Mutations in a minibinder against a HigA2-like helix-turn-helix protein

The target is a HigA2-like helix-turn-helix domain-containing protein from Mycobacteriales.

Target sequence: MVAPEEISKEPKVSAKDRSGNVWDFLSDTPGEAENLRLRSQLLLHINEHLDEFGWSQKVAGEKLDLTQPRVSDLVNGKISKFSLDALVNIGVKVGVHMKVYNEKGALL

Starting binder sequence: SNYANFRIMEEFYRAVRDMIDRVESGEKNVLRAEAQLIRSKGGRTRPVKLIVTVYRDGDRIRVILRFDGKIFILDLRKFETLLERILEVLKSLQ

Co-folded model of the target and the binder:
Amino acid sequence: MVAPEEISKEPKVSAKDRSGNVWDFLSDTPGEAENLRLRSQLLLHINEHLDEFGWSQKVAGEKLDLTQPRVSDLVNGKISKFSLDALVNIGVKVGVHMKVYNEKGALL
Amino acid sequence: SNYANFRIMEEFYRAVRDMIDRVESGEKNVLRAEAQLIRSKGGRTRPVKLIVTVYRDGDRIRVILRFDGKIFILDLRKFETLLERILEVLKSLQ
Repeated sequence: MVAPEEISKEPKVSAKDRSGNVWDFLSDTPGEAENLRLRSQLLLHINEHLDEFGWSQKVAGEKLDLTQPRVSDLVNGKISKFSLDALVNIGVKVGVHMKVYNEKGALL
Repeated sequence: SNYANFRIMEEFYRAVRDMIDRVESGEKNVLRAEAQLIRSKGGRTRPVKLIVTVYRDGDRIRVILRFDGKIFILDLRKFETLLERILEVLKSLQ
């Protein structure tokens, strides 16, 4: 029998919310959790921009220099297939950029 | 078996729908459900976990899906479509 498990999370904090952070439940170490969090943000914003562009997956592949299977993985959110490096490179091509903040949310 | 997986997935689907409703209403910020399925390949079977986390990210609702070592990060609409397709495939194998 399957039952939902309750997890409480504080409101959005752009750089960090380690207490109640959903990424901690998916990772063995804080470093892995932060890596996954960053990749997730990049992937989600990249896909929002791609949705706005309205490209077919074929056209997206041409614009991003990716194969169609690679674009399919991206659009379907298959984050296990993408390193942080790959997402940074794709992000630049669609106007998505990372910024670095300290724990208090100050831009570094 | 496929019948056991289908029954588990039906219960899981109901749990996930409840989770989505509760996060959308603002009752909860994060909810997580887990199920264990049996994967058959090449005459061998092994357990595989299916974990869904529904969470609020600002004014958006996001879904993290973990299945057989793979992680998917989806907006709510895409996740709902994916889940319905999975259920239809499992049903067709009955």

All structures and changes in binding described here come from computational prediction, not from measurement.

(1) With V30L and R60D, the binder is predicted to bind worse than its parent, the starting design. In the parent, V30 on strand 1 rests against target V22, and R60 on strand 3 forms a salt bridge with target E48. The variant cannot be placed reliably on the target, so its contacts are unknown. An aspartate facing E48 would turn attraction into repulsion, but the larger side chain at position 30 may also contribute. Neither mutation is kept.

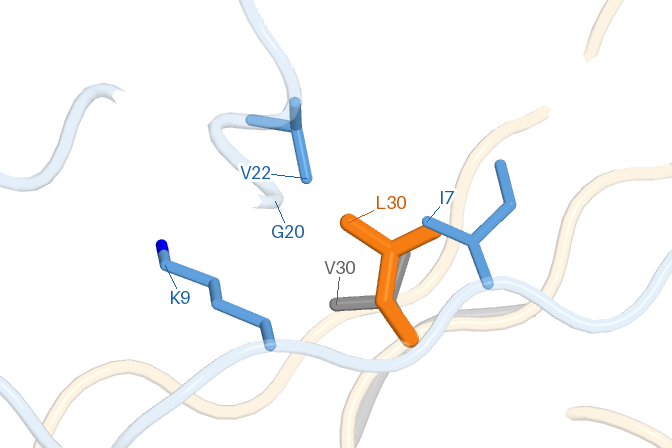
V30L overlaid on the parent's pose, with the old side chain in gray, the new one in orange and target I7, K9, G20 and V22 in blue. Throughout, dashed lines are the polar contacts of just the one model drawn; the discussion ignores those that don't recur across predictions.

(2) The next variant carries E11Y and R62E, and predicted affinity decreases sharply. Binder E11, on helix 1, makes no consistent contact in the parent, whereas R62 on strand 3 lies against target L44 and pairs with target E48. No dependable complex emerges for the variant. Charge reversal beside the acidic E48 is the likelier cause, although the two mutations are not separated. The parent is retained.

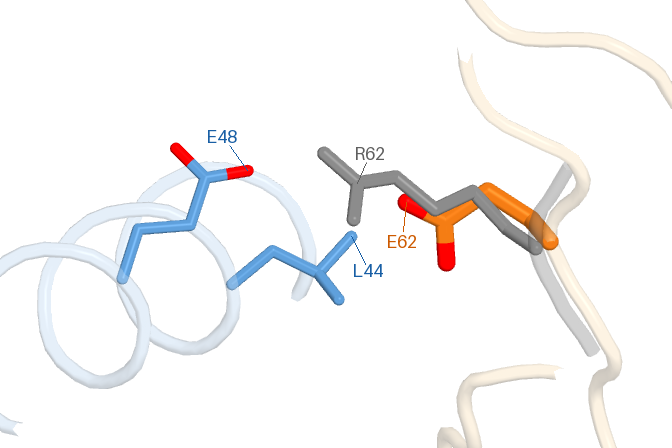
R62E overlaid on the parent's pose, beside target L44 and E48.

(3) Combining V30F, I71N and I73L gives a variant predicted to bind much worse. In the parent, strand 4 is hydrogen-bonded to the target backbone, through I71 to target I79 and S80 and through I73 to target G77. The I71 side chain touches target I79, while I73 sits among target W23, S40, L44 and I79. The variant's binding mode is unresolved. Asparagine probably sacrifices nonpolar contact, and leucine at 73 or phenylalanine near target V22 may be the wrong shape. All three mutations are dropped.

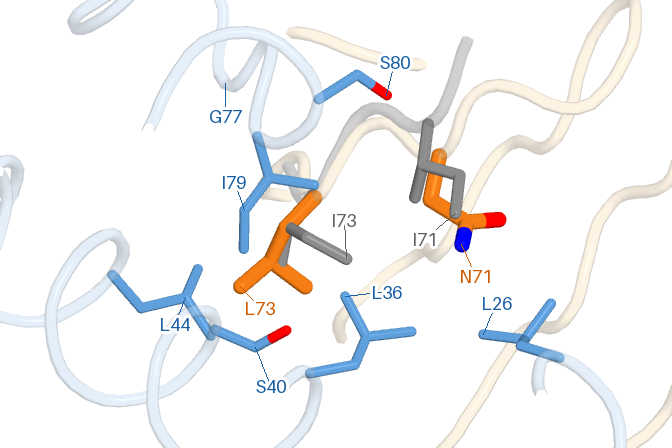
I73L and I71N on the parent's pose, with target L26, L36, S40, L44, G77, I79 and S80.

(4) E34W together with F72S leaves predicted affinity about the same. On strand 4, F72 lies against target G77 and K78, a loop that the smaller serine only grazes. On strand 1, where E34 has no stable contact, W34 meets target K9 and makes a backbone hydrogen bond with target K12. The binder also moves: its helix 1 brings E11 and F12 against target P11 and M19 against target V13, while its K70 leaves target K78. These gains and losses may cancel, and the parent stays.

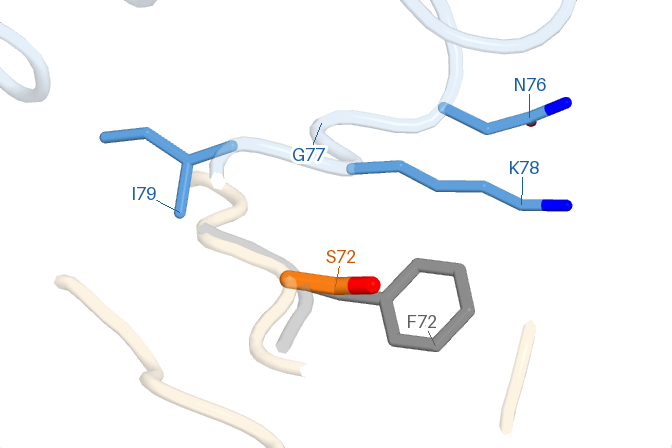
F72S near target N76, G77, K78 and I79, with the parent superimposed on the variant's pose.

(5) A variant with G58A and R62M is predicted to bind about as well as the parent. Binder position 58, in a loop, has no regular partner before or after. M62 keeps the contact with target L44 but cannot form the salt bridge to target E48. In the shifted complex, binder I8, F12 and M19 reach target K9, P11 and V13, respectively, while binder Y55 parts from target W23 and binder L74 from target N76. Set beside variant 2, this suggests that position 62 tolerates losing its charge better than reversing it. The mutations are not carried forward.

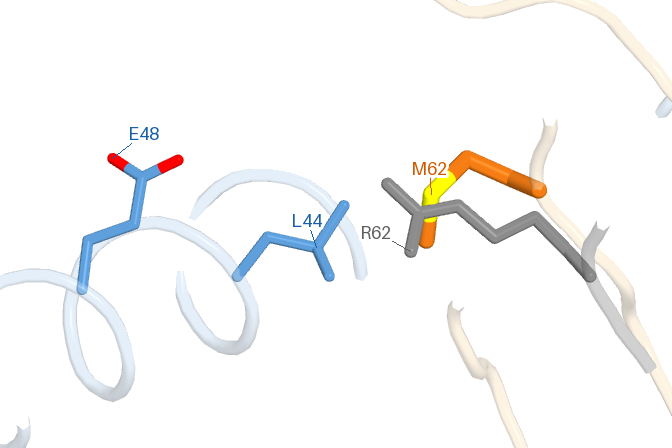
R62M with target L44 and E48.

(6) Mutations E11Y, F72W and I73H together decrease predicted affinity. The parent's F72 covers target G77 and K78, and its I73 occupies the largely nonpolar patch around target W23, L44 and I79. The modelled complex is too uncertain to show what replaces these contacts. A polar histidine ring plausibly suits that patch poorly, though the bulkier tryptophan and the tyrosine on helix 1 cannot be excluded as causes. The parent is unchanged.

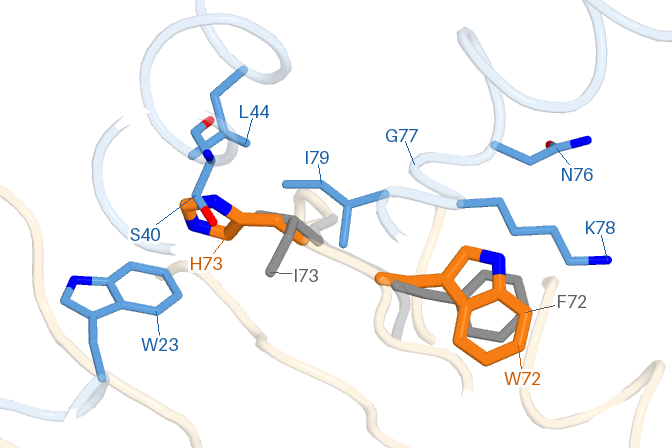
I73H and F72W on the parent's pose, among target W23, S40, L44 and N76 to I79.

(7) V30K is paired with L31I, and the variant is predicted to bind far worse. Of these neighbors on strand 1, only V30 consistently touches the target in the parent, at V22. No reliable placement is found for the variant. A long, charged lysine may be a poor substitute in this small hydrophobic contact, but L31I could also affect the strand. Both are discarded.

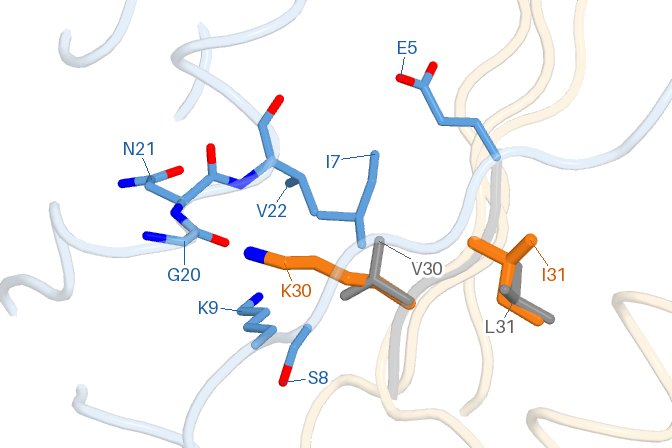
V30K and L31I on the parent's pose, with target E5, I7 to K9 and G20 to V22.

(8) With A33Q, I64P and D75K, predicted affinity decreases. I64 on strand 3 contacts target V22, W23 and L26, and proline keeps only the latter two. K75 replaces a like-charge approach to target D51 with a salt bridge, and Q33 brushes target V13 to A15. As the binder shifts, its own K78 loses a salt bridge to target D51, and its K70 and F72 lose contact with target K78 and G77, respectively. Binder R32, I51 and T53 newly reach target F25, L26 and V22. Proline lacks a backbone NH and may disturb the sheet enough to outweigh the gains. The variant is set aside.

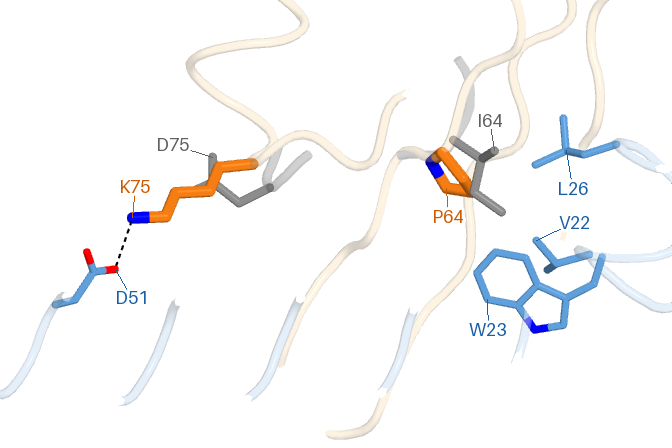
I64P and D75K with target V22, W23, L26 and D51, the parent superimposed on the variant's pose.

(9) V30I and F72S bring a large decrease in predicted affinity. They alter the residues that meet target V22 and the target's G77–K78 loop, and the variant has no well-defined bound position. F72S is tolerated in variant 4, which casts suspicion on even this modest enlargement of V30. However, E34W may compensate for the serine there, so the cause remains open. The parent is kept.

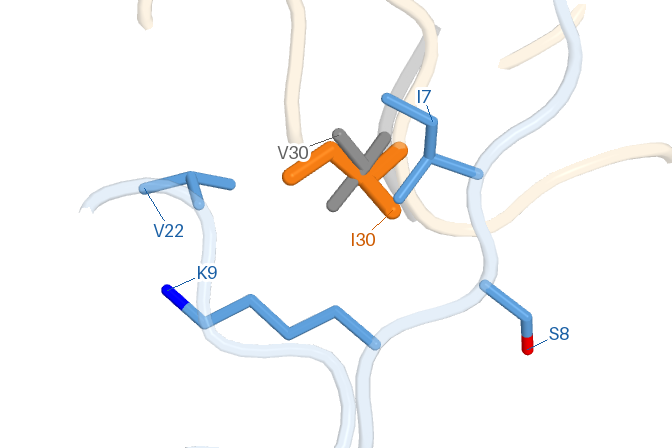
V30I on the parent's pose, near target I7, S8, K9 and V22.

(10) The R66E and I71F variant shows essentially no change in predicted affinity. Binder residue 66, on strand 3, only skims target L26 as either arginine or glutamate. F71 keeps the backbone hydrogen bond to target I79 but loses the bonding to S80, and its ring rests on target L26 instead of I79. The binder shifts, taking its I64 away from target V22. Position 71 thus seems able to accept a larger hydrophobic residue, but the variant does not replace the parent.

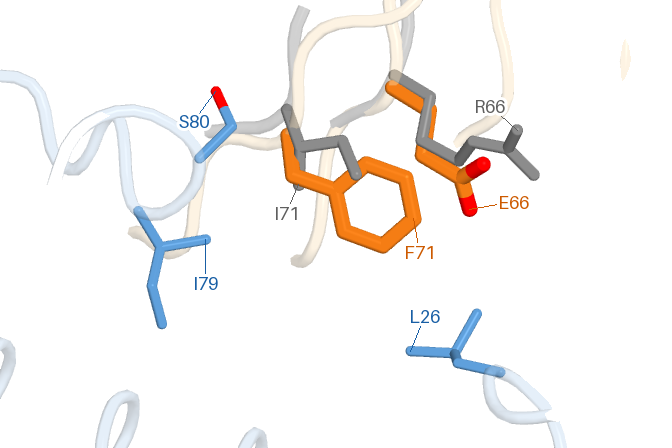
I71F and R66E with target L26, I79 and S80, the parent superimposed on the variant's pose.

(11) Carrying F12M, I73E and K78G, the binder is predicted to bind much worse. In the parent, F12 has no lasting contact, I73 sits in the nonpolar patch, and binder K78 on helix 2 pairs with target D51. The variant's contacts cannot be assigned. Burying a carboxylate among target W23, L44 and I79 would probably be costly, while glycine removes the salt bridge and may loosen the helix. None of these mutations is retained.

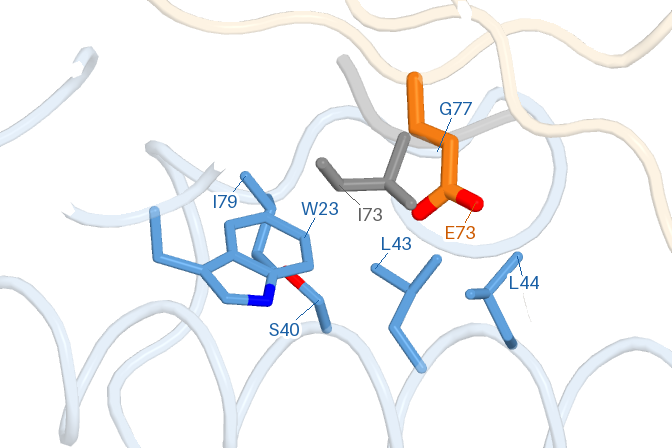
I73E on the parent's pose, among target W23, S40, L43, L44, G77 and I79.

(12) K70D and I71L are introduced on strand 4, and predicted affinity increases greatly. The parent's K70 lies against target K78, another positive residue; D70 keeps that contact and adds a salt bridge. L71 preserves the backbone hydrogen bonds to target I79 and S80 and the side-chain contact with I79, and also reaches target L36. The binder repositions so that its E11 and F12 meet target P11 and its M19 meets target V13, while its L74 draws back from target N76. Charge pairing and broader hydrophobic contact may both help. Similar helix 1 contacts appear in variants 4 and 5 without net benefit, so they are unlikely to be the whole explanation. This variant becomes the parent.

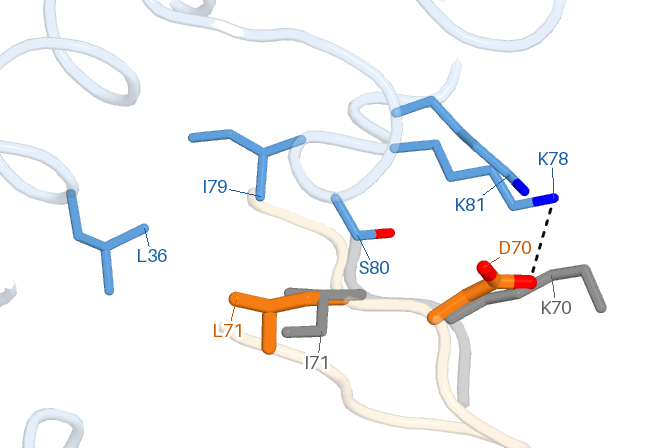
I71L and K70D with target L36 and K78 to K81, the earlier binder superimposed on the variant's pose.

(13) On the new parent, V30R and F72L decrease predicted affinity steeply. V30 here both touches target V22 and shares a backbone hydrogen bond with target K16. Arginine gives up both, instead lying along target R18 and bonding to the backbone of R18 and G20. L72 keeps target G77 but loses K78. The shifted binder gains contacts with target P11, K16 and N76, but its F12 and M19 disengage and its R32 loses a backbone bond to target S14. Weakened pairing along strand 1 may explain much of the loss. Neither mutation is adopted.

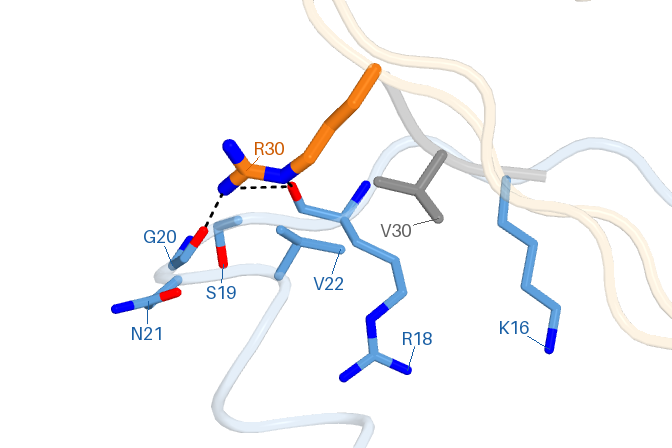
V30R with target K16 and R18 to V22.

(14) With L74M and D75P at the end of strand 4, the variant is predicted to bind better. The direct contacts are slight: L74 grazes target N76 and G77, M74 grazes target L44 and N76, and P75 just reaches L44 where D75 has no stable partner. Elsewhere, binder D57 gains a hydrogen bond to target Q41, while binder V30 loses its backbone bond to target K16 and binder R32 its contact with target F25. These changes do not clearly explain the improvement. Both mutations pass into the parent.

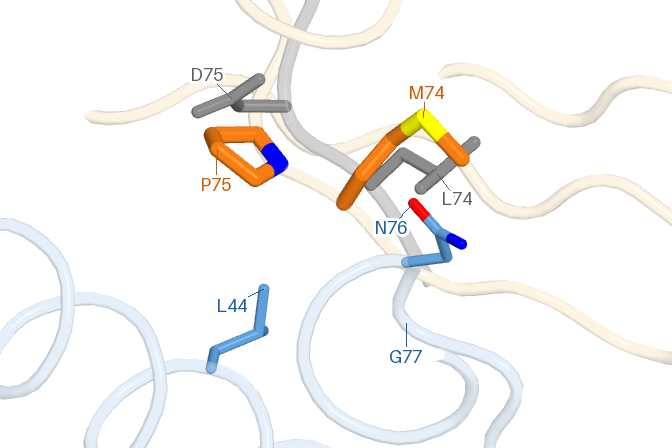
L74M and D75P with target L44, N76 and G77.

(15) For E34S, F72V and I73T together, predicted affinity decreases greatly. In the parent, E34 bonds through its backbone to target K12, F72 covers target G77 and K78, and I73 contacts target W23, S40, L43, L44 and I79. The variant yields no trustworthy complex. Valine and threonine both offer less nonpolar surface, and threonine adds a hydroxyl, which probably weakens the hold of strand 4; the part played by E34S is unknown. The parent remains variant 14.

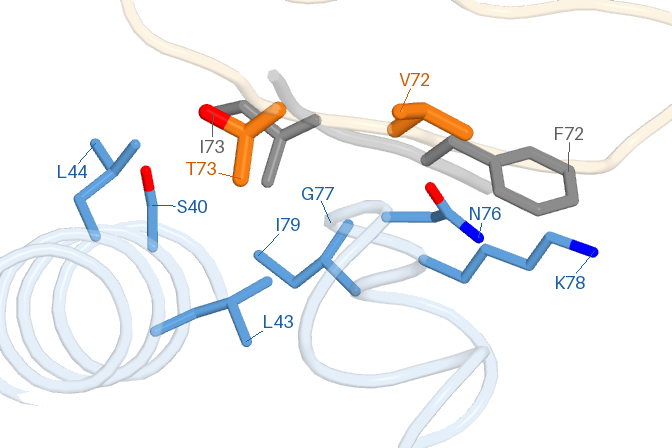
I73T and F72V with target S40, L43, L44 and N76 to I79.

(16) E34D, T53V and R62N in combination increase predicted affinity. Each binder position keeps its partner: D34 bonds to the backbone of target K12, V53 lightly touches target V22, and N62 rests on target L44. R62 has no salt bridge to target E48 in this parent, so none is forfeited. Binder R32 gains a hydrogen bond to the backbone of target F25, and binder L71 gains a contact with target W23 as binder Y55 loses one. The benefit may come from these small adjustments, but no single mutation can be credited. All three are kept.

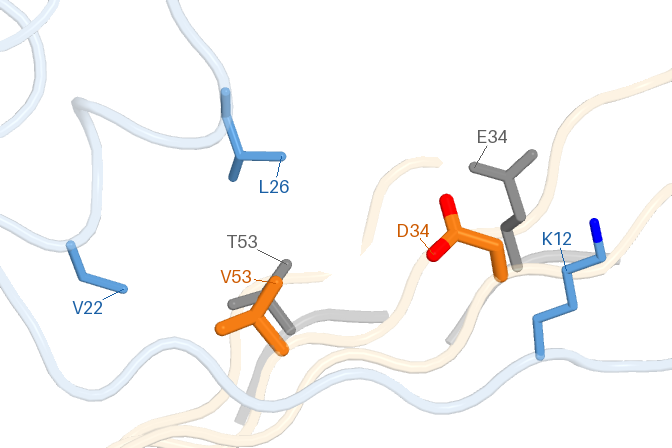
E34D and T53V with target K12, V22 and L26.

Variant 16 is the best design of the series and is predicted to bind far better than the starting design, with a confidently modelled interface. It carries E34D, T53V, R62N, K70D, I71L, L74M and D75P.

Final binder sequence: SNYANFRIMEEFYRAVRDMIDRVESGEKNVLRADAQLIRSKGGRTRPVKLIVVVYRDGDRINVILRFDGDLFIMPLRKFETLLERILEVLKSLQ

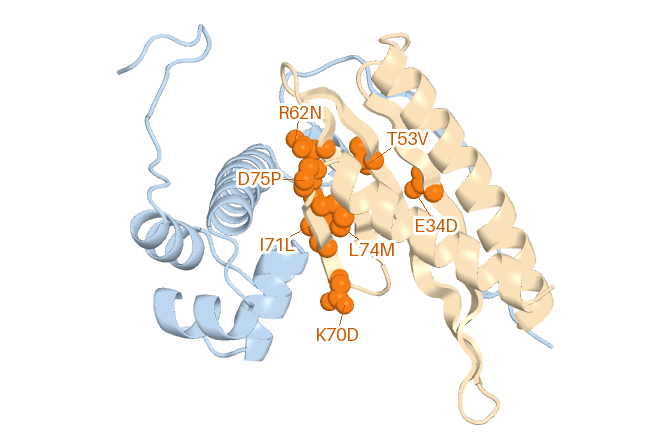
The whole final complex, with the target in pale blue, the binder in pale orange and side chains that differ from the start as orange spheres.

The predictions favor a binder whose strand 4 bonds to the backbone of target G77, I79 and S80 and presents hydrophobic side chains to the adjoining surface. Isoleucine is preferred at binder position 73, against target W23, S40, L44 and I79; variants with leucine, histidine, glutamate or threonine there all fare worse. The largest predicted gain comes from aspartate at 70, opposite target K78, together with leucine at 71. Phenylalanine is the safest choice at 72, although serine is tolerated in one setting, and methionine and proline at 74 and 75 are favored as a pair.

The modelled interface extends along binder strand 1, where V30, R32, D34 and Q36 pair with the backbone of target K16, S14, K12 and K9, and onto helix 1, where F12 and M19 cover target P11 and V13. Compact valine is favored at 30, since every variant with a larger residue there has lower predicted affinity. On strand 3, the best design keeps hydrophobic I64 against target V22, W23 and L26 and positive R60 opposite target E48, while position 62 can be neutral. The predictions argue against acidic residues at 60 and 62, polar residues at 71 and 73, and proline at 64. Because every variant carries more than one mutation, each of these single-position preferences is an inference.